# Side-chain substitutions in a minibinder against a flavin reductase-like protein

An arginine on a target loop was the site's most distinctive residue: in the starting model it met the binder through a salt bridge, aromatic packing and a hydrogen bond to its backbone. The target was a flavin reductase like domain-containing protein, and its partner an 88-residue minibinder.

Target sequence: MSFDDFTALVDSPVYVVTASADGQRAGCLVGFAGQCSLQPERFVVWLSTANHTYLVARQATVLAVHLLPQDHSLAERFGARCGADADKFDGLDWTEGPEGTPLLTDAVARFTGQILDRFDGGDHIGFLLAPLTVDANGGTPLSLHQTLDITAGHPA

Starting binder sequence: SKERADALISRLRAMSNEDFLALHDELYDIYKRVSPEELLETFAERIGVEDVEGLFGSAESFKKLFEMHSGDPWLFKKALLIIARRQR

Modelled complex:
């Protein structure tokens, strides 16, 4: 029995994390995140070192964390690997939050957080966040396991 | 089938991180210009398993899975392990 026998049973929300630094904005689908303290309020997101958003985030002071609606469109857009000139935000409904951090209008809920610290997890870096602003639109958040439902996609 | 799912899981566990990242990069480099069937065939060939289409339902579903998780190779690997386990 291997560790992936355990982790394959674990479900959680998927998130989109967005960042802005040095005139660049980025965002990515995140599968590893969670609240880690009630007092003070703390949340950790884990960003893949293989993802361009990590490069922007490591120069940022604020991140935004989004829960996603049940349709797969935001997960598809932000889960896709993006070339250097691609702009995932083009055609989306979004606004600027603190420090220019992109806020996705169609999220179920979102918060912005000040980055307090960073942790080396291996292939992901953890970003410890203190919440700054919170907005909730309502709805049931999309889970990681739900992104794997092959019948719910949007074929071209 | 359970046999194909077990084979995929075994190969994913055995593959080095370097080799998996290289596979993920290869899929990314070709996915917009090849058919979904070709994409799945490339994946199957590099992983070293046969007859994997049934695990994903279709080659088109495999392409959608890859596209949605192409921004994070490790999330893609986790997704593959979850799907294979479901098909066991």
């Amino acid at each position: 029995m291997s560790f992936d026998d355990f982790t394959a049973l674990v479900d959680s929300p998927v998130y989109v994390v967005t960042a802005s630094a040095d005139g660049q904005r980025a965002g990515c689908l995140v599968g590893f995140a969670g609240q880690c303290s009630l007092q003070p309020e703390r949340f950790v997101v884990w960003l893949s070192t293989a993802n361009h958003t990590y490069l922007v985030a490591r120069q940022a002071t604020v991140l935004a964390v989004h829960l996603l609606p049940q349709d797969h469109s935001l997960a598809e857009r932000f889960g896709a690997r993006c070339g250097a000139d691609a702009d995932k935000f083009d055609g989306l409904d979004w606004t600027e939050g603190p420090e220019g951090t992109p806020l996705l209008t169609d999220a179920v809920a979102r918060f912005t957080g000040q980055i307090l610290d960073r942790f080396d997890g291996g292939d992901h870096i953890g970003f410890l966040l203190a919440p700054l602003t919170v907005d909730a639109n309502g709805g049931t958040p999309l889970s990681l396991h739900q992104t794997l439902d092959i019948t719910a996609g949007h074929p071209a | 089938s359970k046999e194909r799912a077990d084979a995929l899981i075994s190969r994913l566990r055995a593959m080095s991180n370097e080799d998996f990242l290289a596979l993920h990069d290869e899929l990314y480099d070709i996915y917009k210009r090849v058919s979904p069937e070709e994409l799945l065939e490339t994946f199957a060939e590099r992983i070293g398993v046969e007859d994997v289409e049934g695990l994903f339902g279709s080659a088109e579903s495999f392409k959608k899975l890859f596209e949605m998780h192409s921004g994070d190779p490790w999330l893609f690997k986790k997704a593959l392990l979850i799907i294979a386990r479901r098909q066991r």

The binder engaged the target mainly through helices 4 and 5 and their connecting loop, with further contacts from helices 1 and 2. Each variant was made from, and compared with, the best design at that point, termed the parent. All structures and mutational effects came from computation, and none was measured experimentally.

## 1. E67S

Relative to the parent, E67S made the predicted interaction neither stronger nor weaker, and was not retained. Glutamate and serine at this helix 4 position both only grazed target Gly79 and Ala80, so shortening the side chain and removing its charge apparently cost little.

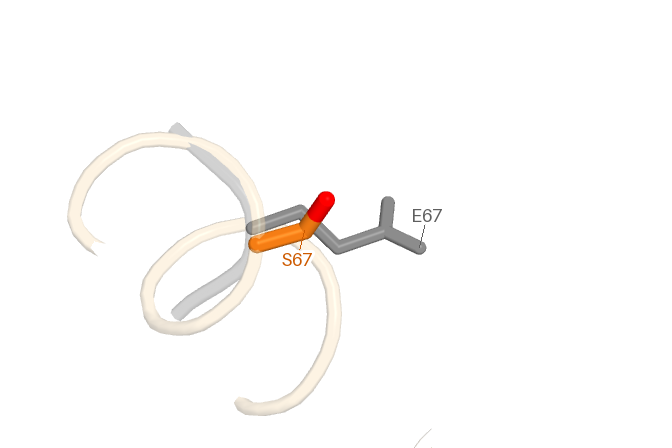
E67S is shown with the old side chain gray and the new one orange; target residues, blue in close-ups, are too distant to appear. Dashes in these pictures mark polar contacts in a single prediction; some don't hold up in repeat predictions, and the text doesn't count them.

## 2. F56Y

The modelled interaction between the target and the F56Y variant was essentially unaffected, and the parent stood. The loop phenylalanine skimmed target Ile150, and tyrosine merely skimmed Thr151, its added hydroxyl finding no hydrogen-bond partner on the target.

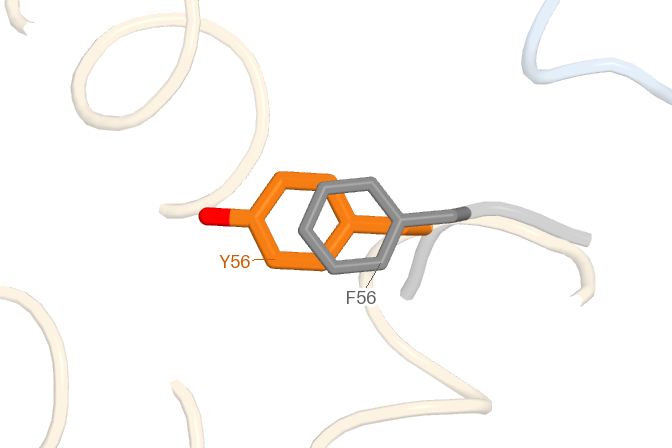
F56Y is shown with no target residue near enough to draw.

## 3. S70D

The S70D variant was predicted to bind less strongly and was discarded. In the loop between helices 4 and 5, aspartate preserved serine's hydrogen bonds to the backbone of target Gly79 and Arg81 and added packing against Ala80. Binder Arg13 lost its packing with target Asp4, but the local contacts did not explain the decline.

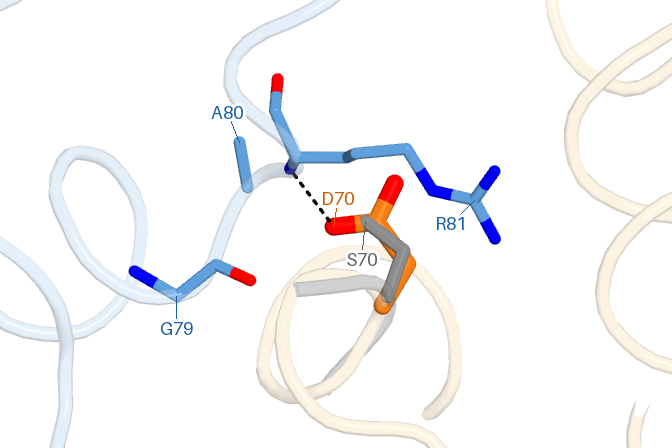
S70D is shown with target Gly79, Ala80 and Arg81.

## 4. R86K

The computed effect of R86K on binding was neutral, so arginine remained. Arg86, on binder helix 5, lay at the fringe of target His145 and Leu148. Lysine kept the positive charge and settled against His145 without evident benefit.

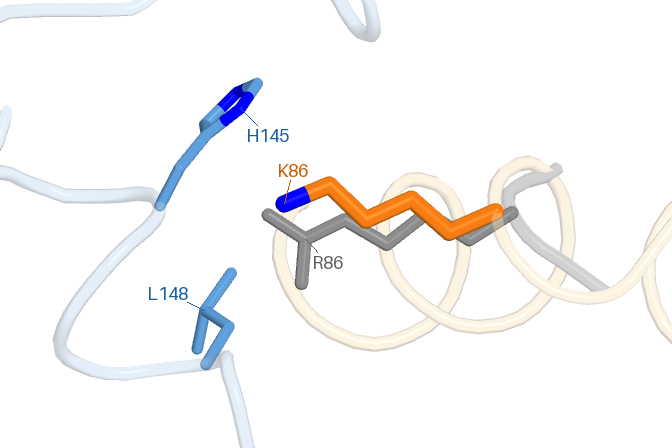
R86K is shown with target His145 and Leu148.

## 5. Y28W

With Y28W installed, the design was expected to be an equivalent binder, and the parent was kept. Tyr28 on helix 2 rested against target Arg81, the loop arginine. The larger indole preserved this contact and reached target Gly83, while binder Ala79 lost contact with target Leu148.

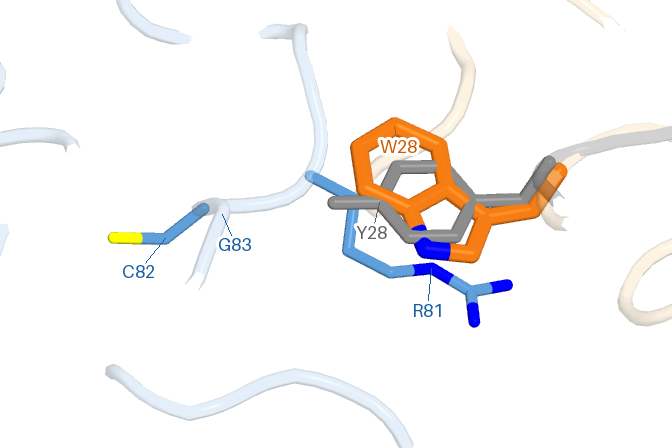
Y28W is shown with target Arg81, Cys82 and Gly83.

## 6. S70Y

Relative to the parent, S70Y weakened the predicted interaction and was rejected. Tyrosine lay against target Ala80 and Arg81 but gave up serine's hydrogen bonds to the Gly79 and Arg81 backbone. Together with S70D, this suggested that the binder loop was best served by a small, uncharged residue here.

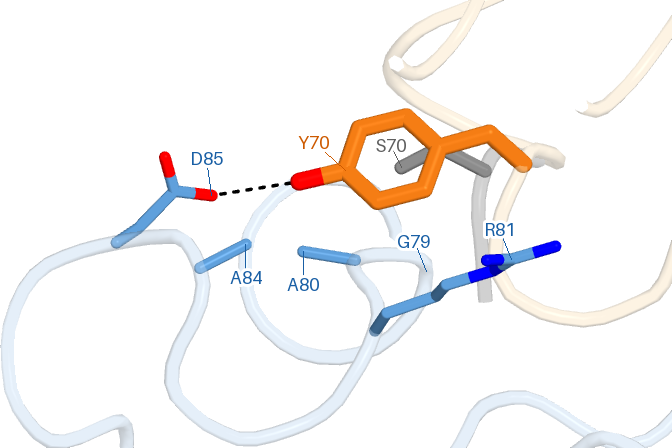
S70Y is shown with target Gly79, Ala80, Arg81, Ala84 and Asp85.

## 7. P73I

The computed interaction with the P73I variant was about unchanged, and proline stayed. At the start of helix 5, isoleucine lost proline's contact with target Ala50 and formed no lasting replacement. Binder Arg13 also ceased packing against target Ser2 and Asp4, suggesting that these contacts were dispensable.

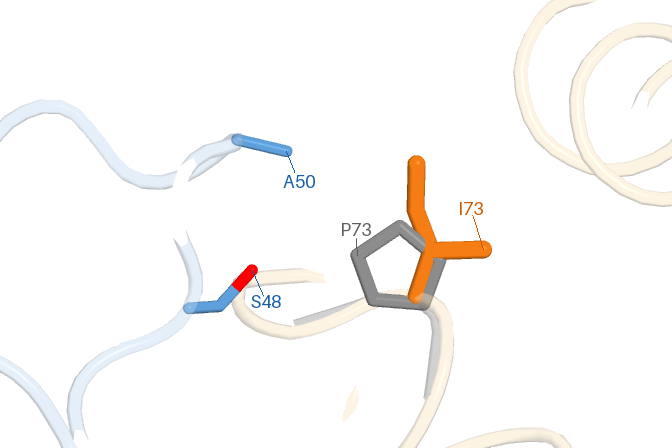
P73I is shown with target Ser48 and Ala50.

## 8. H69F

The H69F variant was predicted to bind more strongly and became the parent. His69 on helix 4 had only brushed target Gly79, Thr147 and Leu148, whereas phenylalanine nestled against Leu29, Leu144 and Leu148. A nonpolar ring presumably suited these leucines better than the polar imidazole. Binder Leu75 and Ile82 also gained contacts with target Gly31 and Leu144, respectively, although binder Ser70 lost its backbone hydrogen bond with target Gly79.

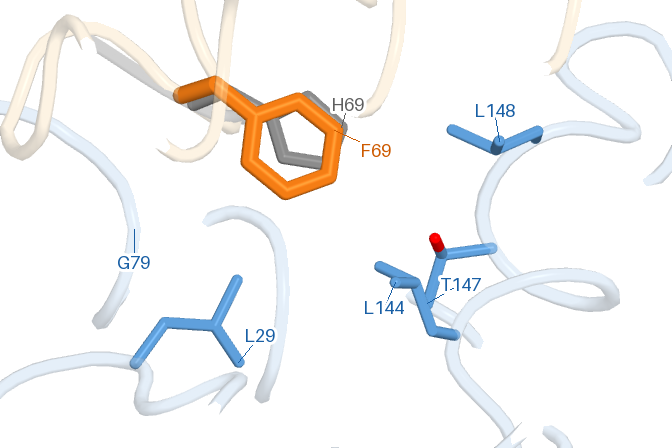
H69F is shown with target Leu29, Gly79, Leu144, Thr147 and Leu148.

## 9. L75A

The predicted effect of L75A on binding was strongly negative, and leucine was kept. Leu75 on helix 5 had covered target Gly31 and Leu144, while alanine made no stable contact. Binder Phe69 also lost target Leu29 and Leu144, suggesting that the leucine helped to seat the nearby ring.

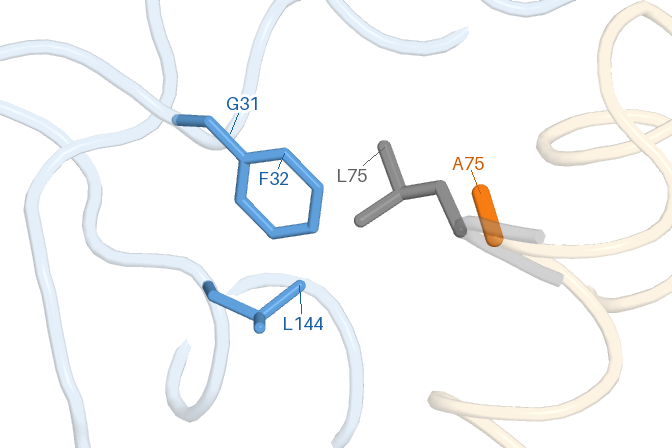
L75A is shown with target Gly31, Phe32 and Leu144.

## 10. Y28D and R86Y

With Y28D and R86Y installed, the design was expected to be an inferior binder, and neither was retained. Asp28 stayed against target Arg81 and added a salt bridge. Tyr86 exchanged arginine's hydrogen bond to the target His145 backbone for one to its side chain, and packed with His145 and His154. The added contacts did not account for the decline, which could not be assigned to either mutation.

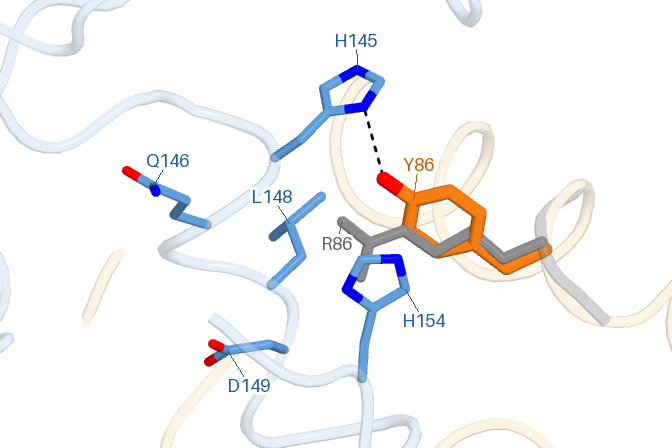
R86Y is shown with target His145, Gln146, Leu148, Asp149 and His154.

## 11. E67P and F69V

Relative to the parent, E67P with F69V made the modelled interaction much weaker, and both were dropped. Pro67 gained a backbone hydrogen bond with target Ala80, but Val69 lost the target leucines and only grazed Gly79. Valine was plausibly too short to replace the ring, although proline may also have strained helix 4.

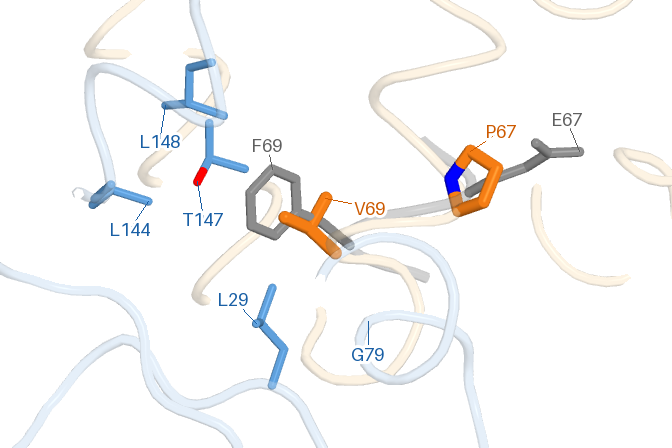
F69V and E67P are shown with target Leu29, Gly79, Leu144, Thr147 and Leu148.

## 12. A79R and R86H

With A79R and R86H, the predicted interaction suffered severely, and the parent stood. Ala79 on helix 5 had contacted target Leu148; arginine kept that contact and added hydrogen bonds to Thr147 and the Leu144 backbone. However, binder Phe69 lost target Leu148, and binder His86 lacked the former bond to target His145. A long, charged residue may have crowded the hydrophobic patch, but neither mutation was tested alone.

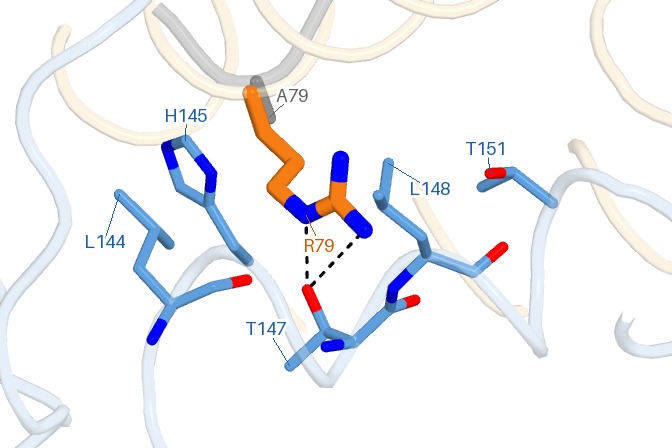
A79R is shown with target Leu144, His145, Thr147, Leu148 and Thr151.

## 13. S61N and W74F

The variant carrying S61N and W74F was predicted to bind more strongly, and both mutations joined H69F in the parent. Ser61 on helix 4 had scarcely reached target Ile150 and Thr151; the longer asparagine hydrogen-bonded to the Ile150 backbone and packed against Thr151. On helix 5, Phe74 stayed against target Asp123 but lost tryptophan's hydrogen bond to it and the contact with His124. Binder Ile83 also gained target Thr151. The new backbone bond offered a plausible explanation, though either mutation could have been responsible.

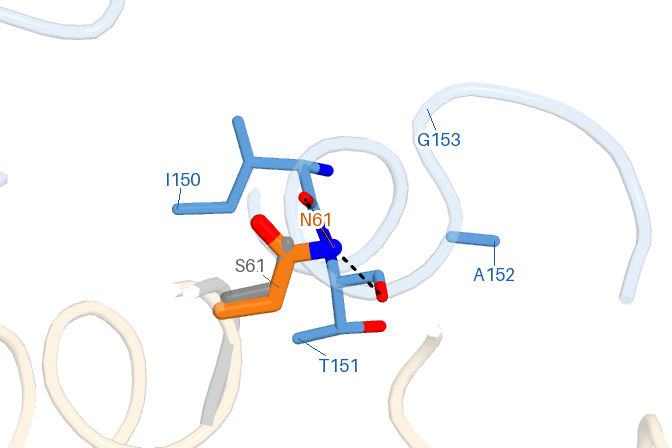
S61N is shown with target Ile150, Thr151, Ala152 and Gly153.

## 14. K64R

The computed effect of K64R on binding was neutral, and lysine remained. Lys64 on helix 4 had only skimmed target Ile150, whereas arginine packed against it and formed a salt bridge with Glu76. The cost of desolvating and ordering the charged pair may have offset its attraction.

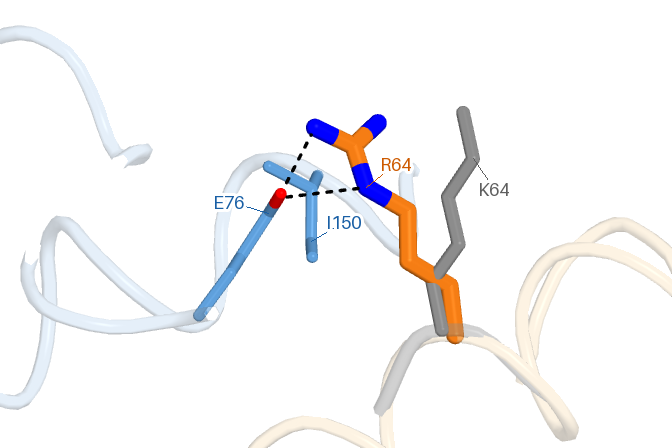
K64R is shown with target Glu76 and Ile150.

## 15. H24Y and P73Y

With H24Y and P73Y installed, the design was expected to be a far inferior binder and was discarded. On helix 2, Tyr24 replaced histidine's hydrogen bond to target Arg81 with packing alone, while binder Tyr73 hardly reached target Ala50. Binder Asp72 lost its contact with target Ser48 and its hydrogen bond to His124. Since isoleucine had been tolerated at position 73, tyrosine's bulk or the change at position 24 seemed a likelier cause than the removal of proline.

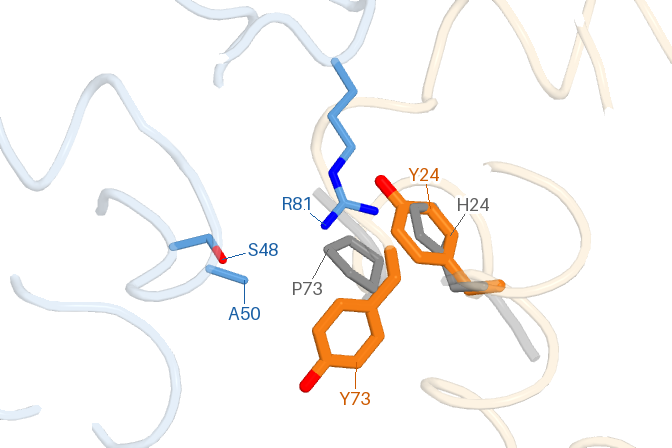
H24Y and P73Y are shown with target Ser48, Ala50 and Arg81.

## 16. L75A

Relative to the parent, which now included Asn61 and Phe74, L75A again made the predicted interaction much weaker and was rejected. Leucine's contacts with target Gly31 and Phe32 disappeared, binder Phe69 once more lost target Leu29, and binder Asn61 lost its bond to target Ile150. The repetition supported a role for Leu75 in organizing the surrounding interface.

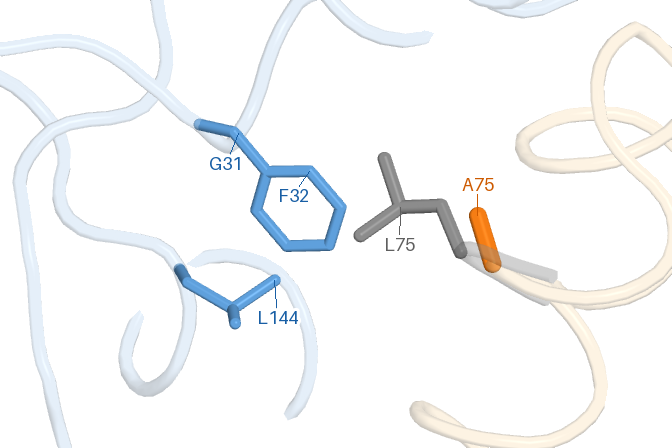
L75A is shown with target Gly31, Phe32 and Leu144.

## 17. M68F

With M68F, the modelled interaction suffered, and methionine was retained. Met68 on helix 4 spanned target His72, Ala75, Glu76 and Thr147; phenylalanine exchanged His72 for Leu29. Binder Arg13 lost its salt bridge to target Asp5, and binder Asn61 its bond to target Ile150. The rigid ring may have shifted the binder where flexible methionine could adapt.

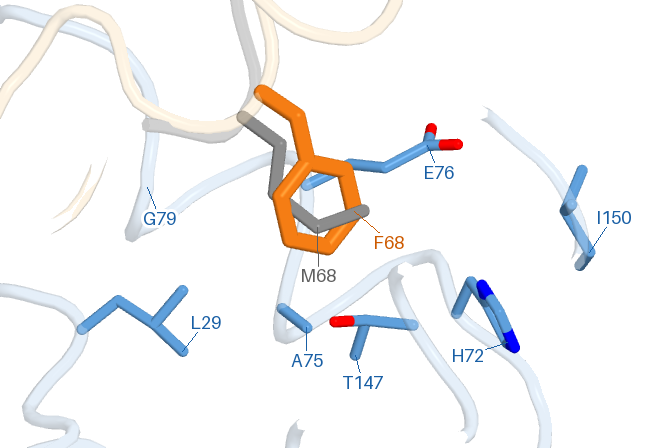
M68F is shown with target residues including Leu29, His72, Ala75, Glu76 and Thr147.

## 18. F74R

The F74R variant was predicted to bind far less strongly and was not adopted. Phenylalanine had simply rested on target Asp123, whereas arginine added a salt bridge to it, packing with His124 and a hydrogen bond to Ser48. Meanwhile, binder Asp72 and Pro73 lost target Ser48 and Ala50, respectively. Arginine perhaps gained its polar contacts by displacing these neighbours.

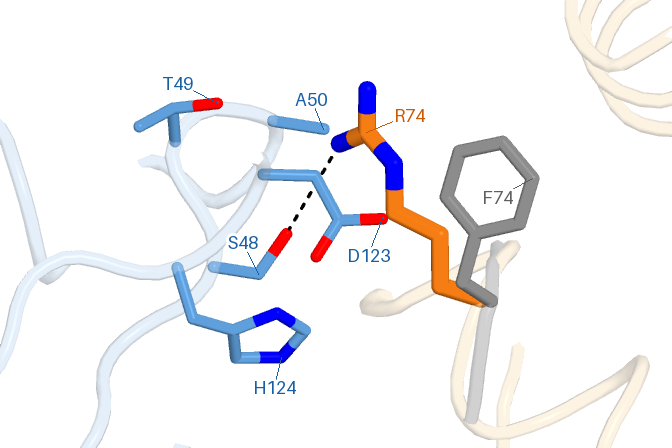
F74R is shown with target Ser48, Thr49, Ala50, Asp123 and His124.

## The resulting design and the target's preferences

The best design was variant 13, carrying S61N, H69F and W74F. Its predicted binding was far better than that of the starting design, and its interface was modelled with confidence.

Final binder sequence: SKERADALISRLRAMSNEDFLALHDELYDIYKRVSPEELLETFAERIGVEDVEGLFGSAENFKKLFEMFSGDPFLFKKALLIIARRQR

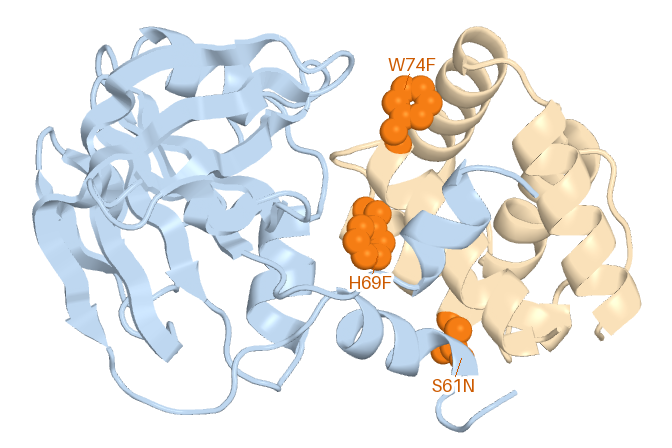
The final complex is shown with the target pale blue, the binder pale orange and the side chains that differ from the start as orange spheres.

The predictions favored a hydrophobic centre, with binder Phe69 against target Leu29, Leu144 and Leu148, and binder Leu75 over target Gly31 and Phe32. Single mutations supported both choices, as they did flexible methionine at binder position 68 and small, neutral serine at 70. Asparagine at 61, reaching the target backbone, and phenylalanine at 74 were favored as a pair. Support for a small residue at 79, and for binder His24 and Tyr28 beside target Arg81, was less direct because it came from double mutants.

The predictions disfavored shortening the central hydrophobic side chains, introducing aromatic bulk at binder positions 68 or 70, and placing aspartate at 70 or arginine at 74. No variant in which the mutated residue added a salt bridge improved predicted binding. Overall, the models favored close nonpolar packing on the target's leucine patch, bordered by side chains that left the surrounding contacts largely in place.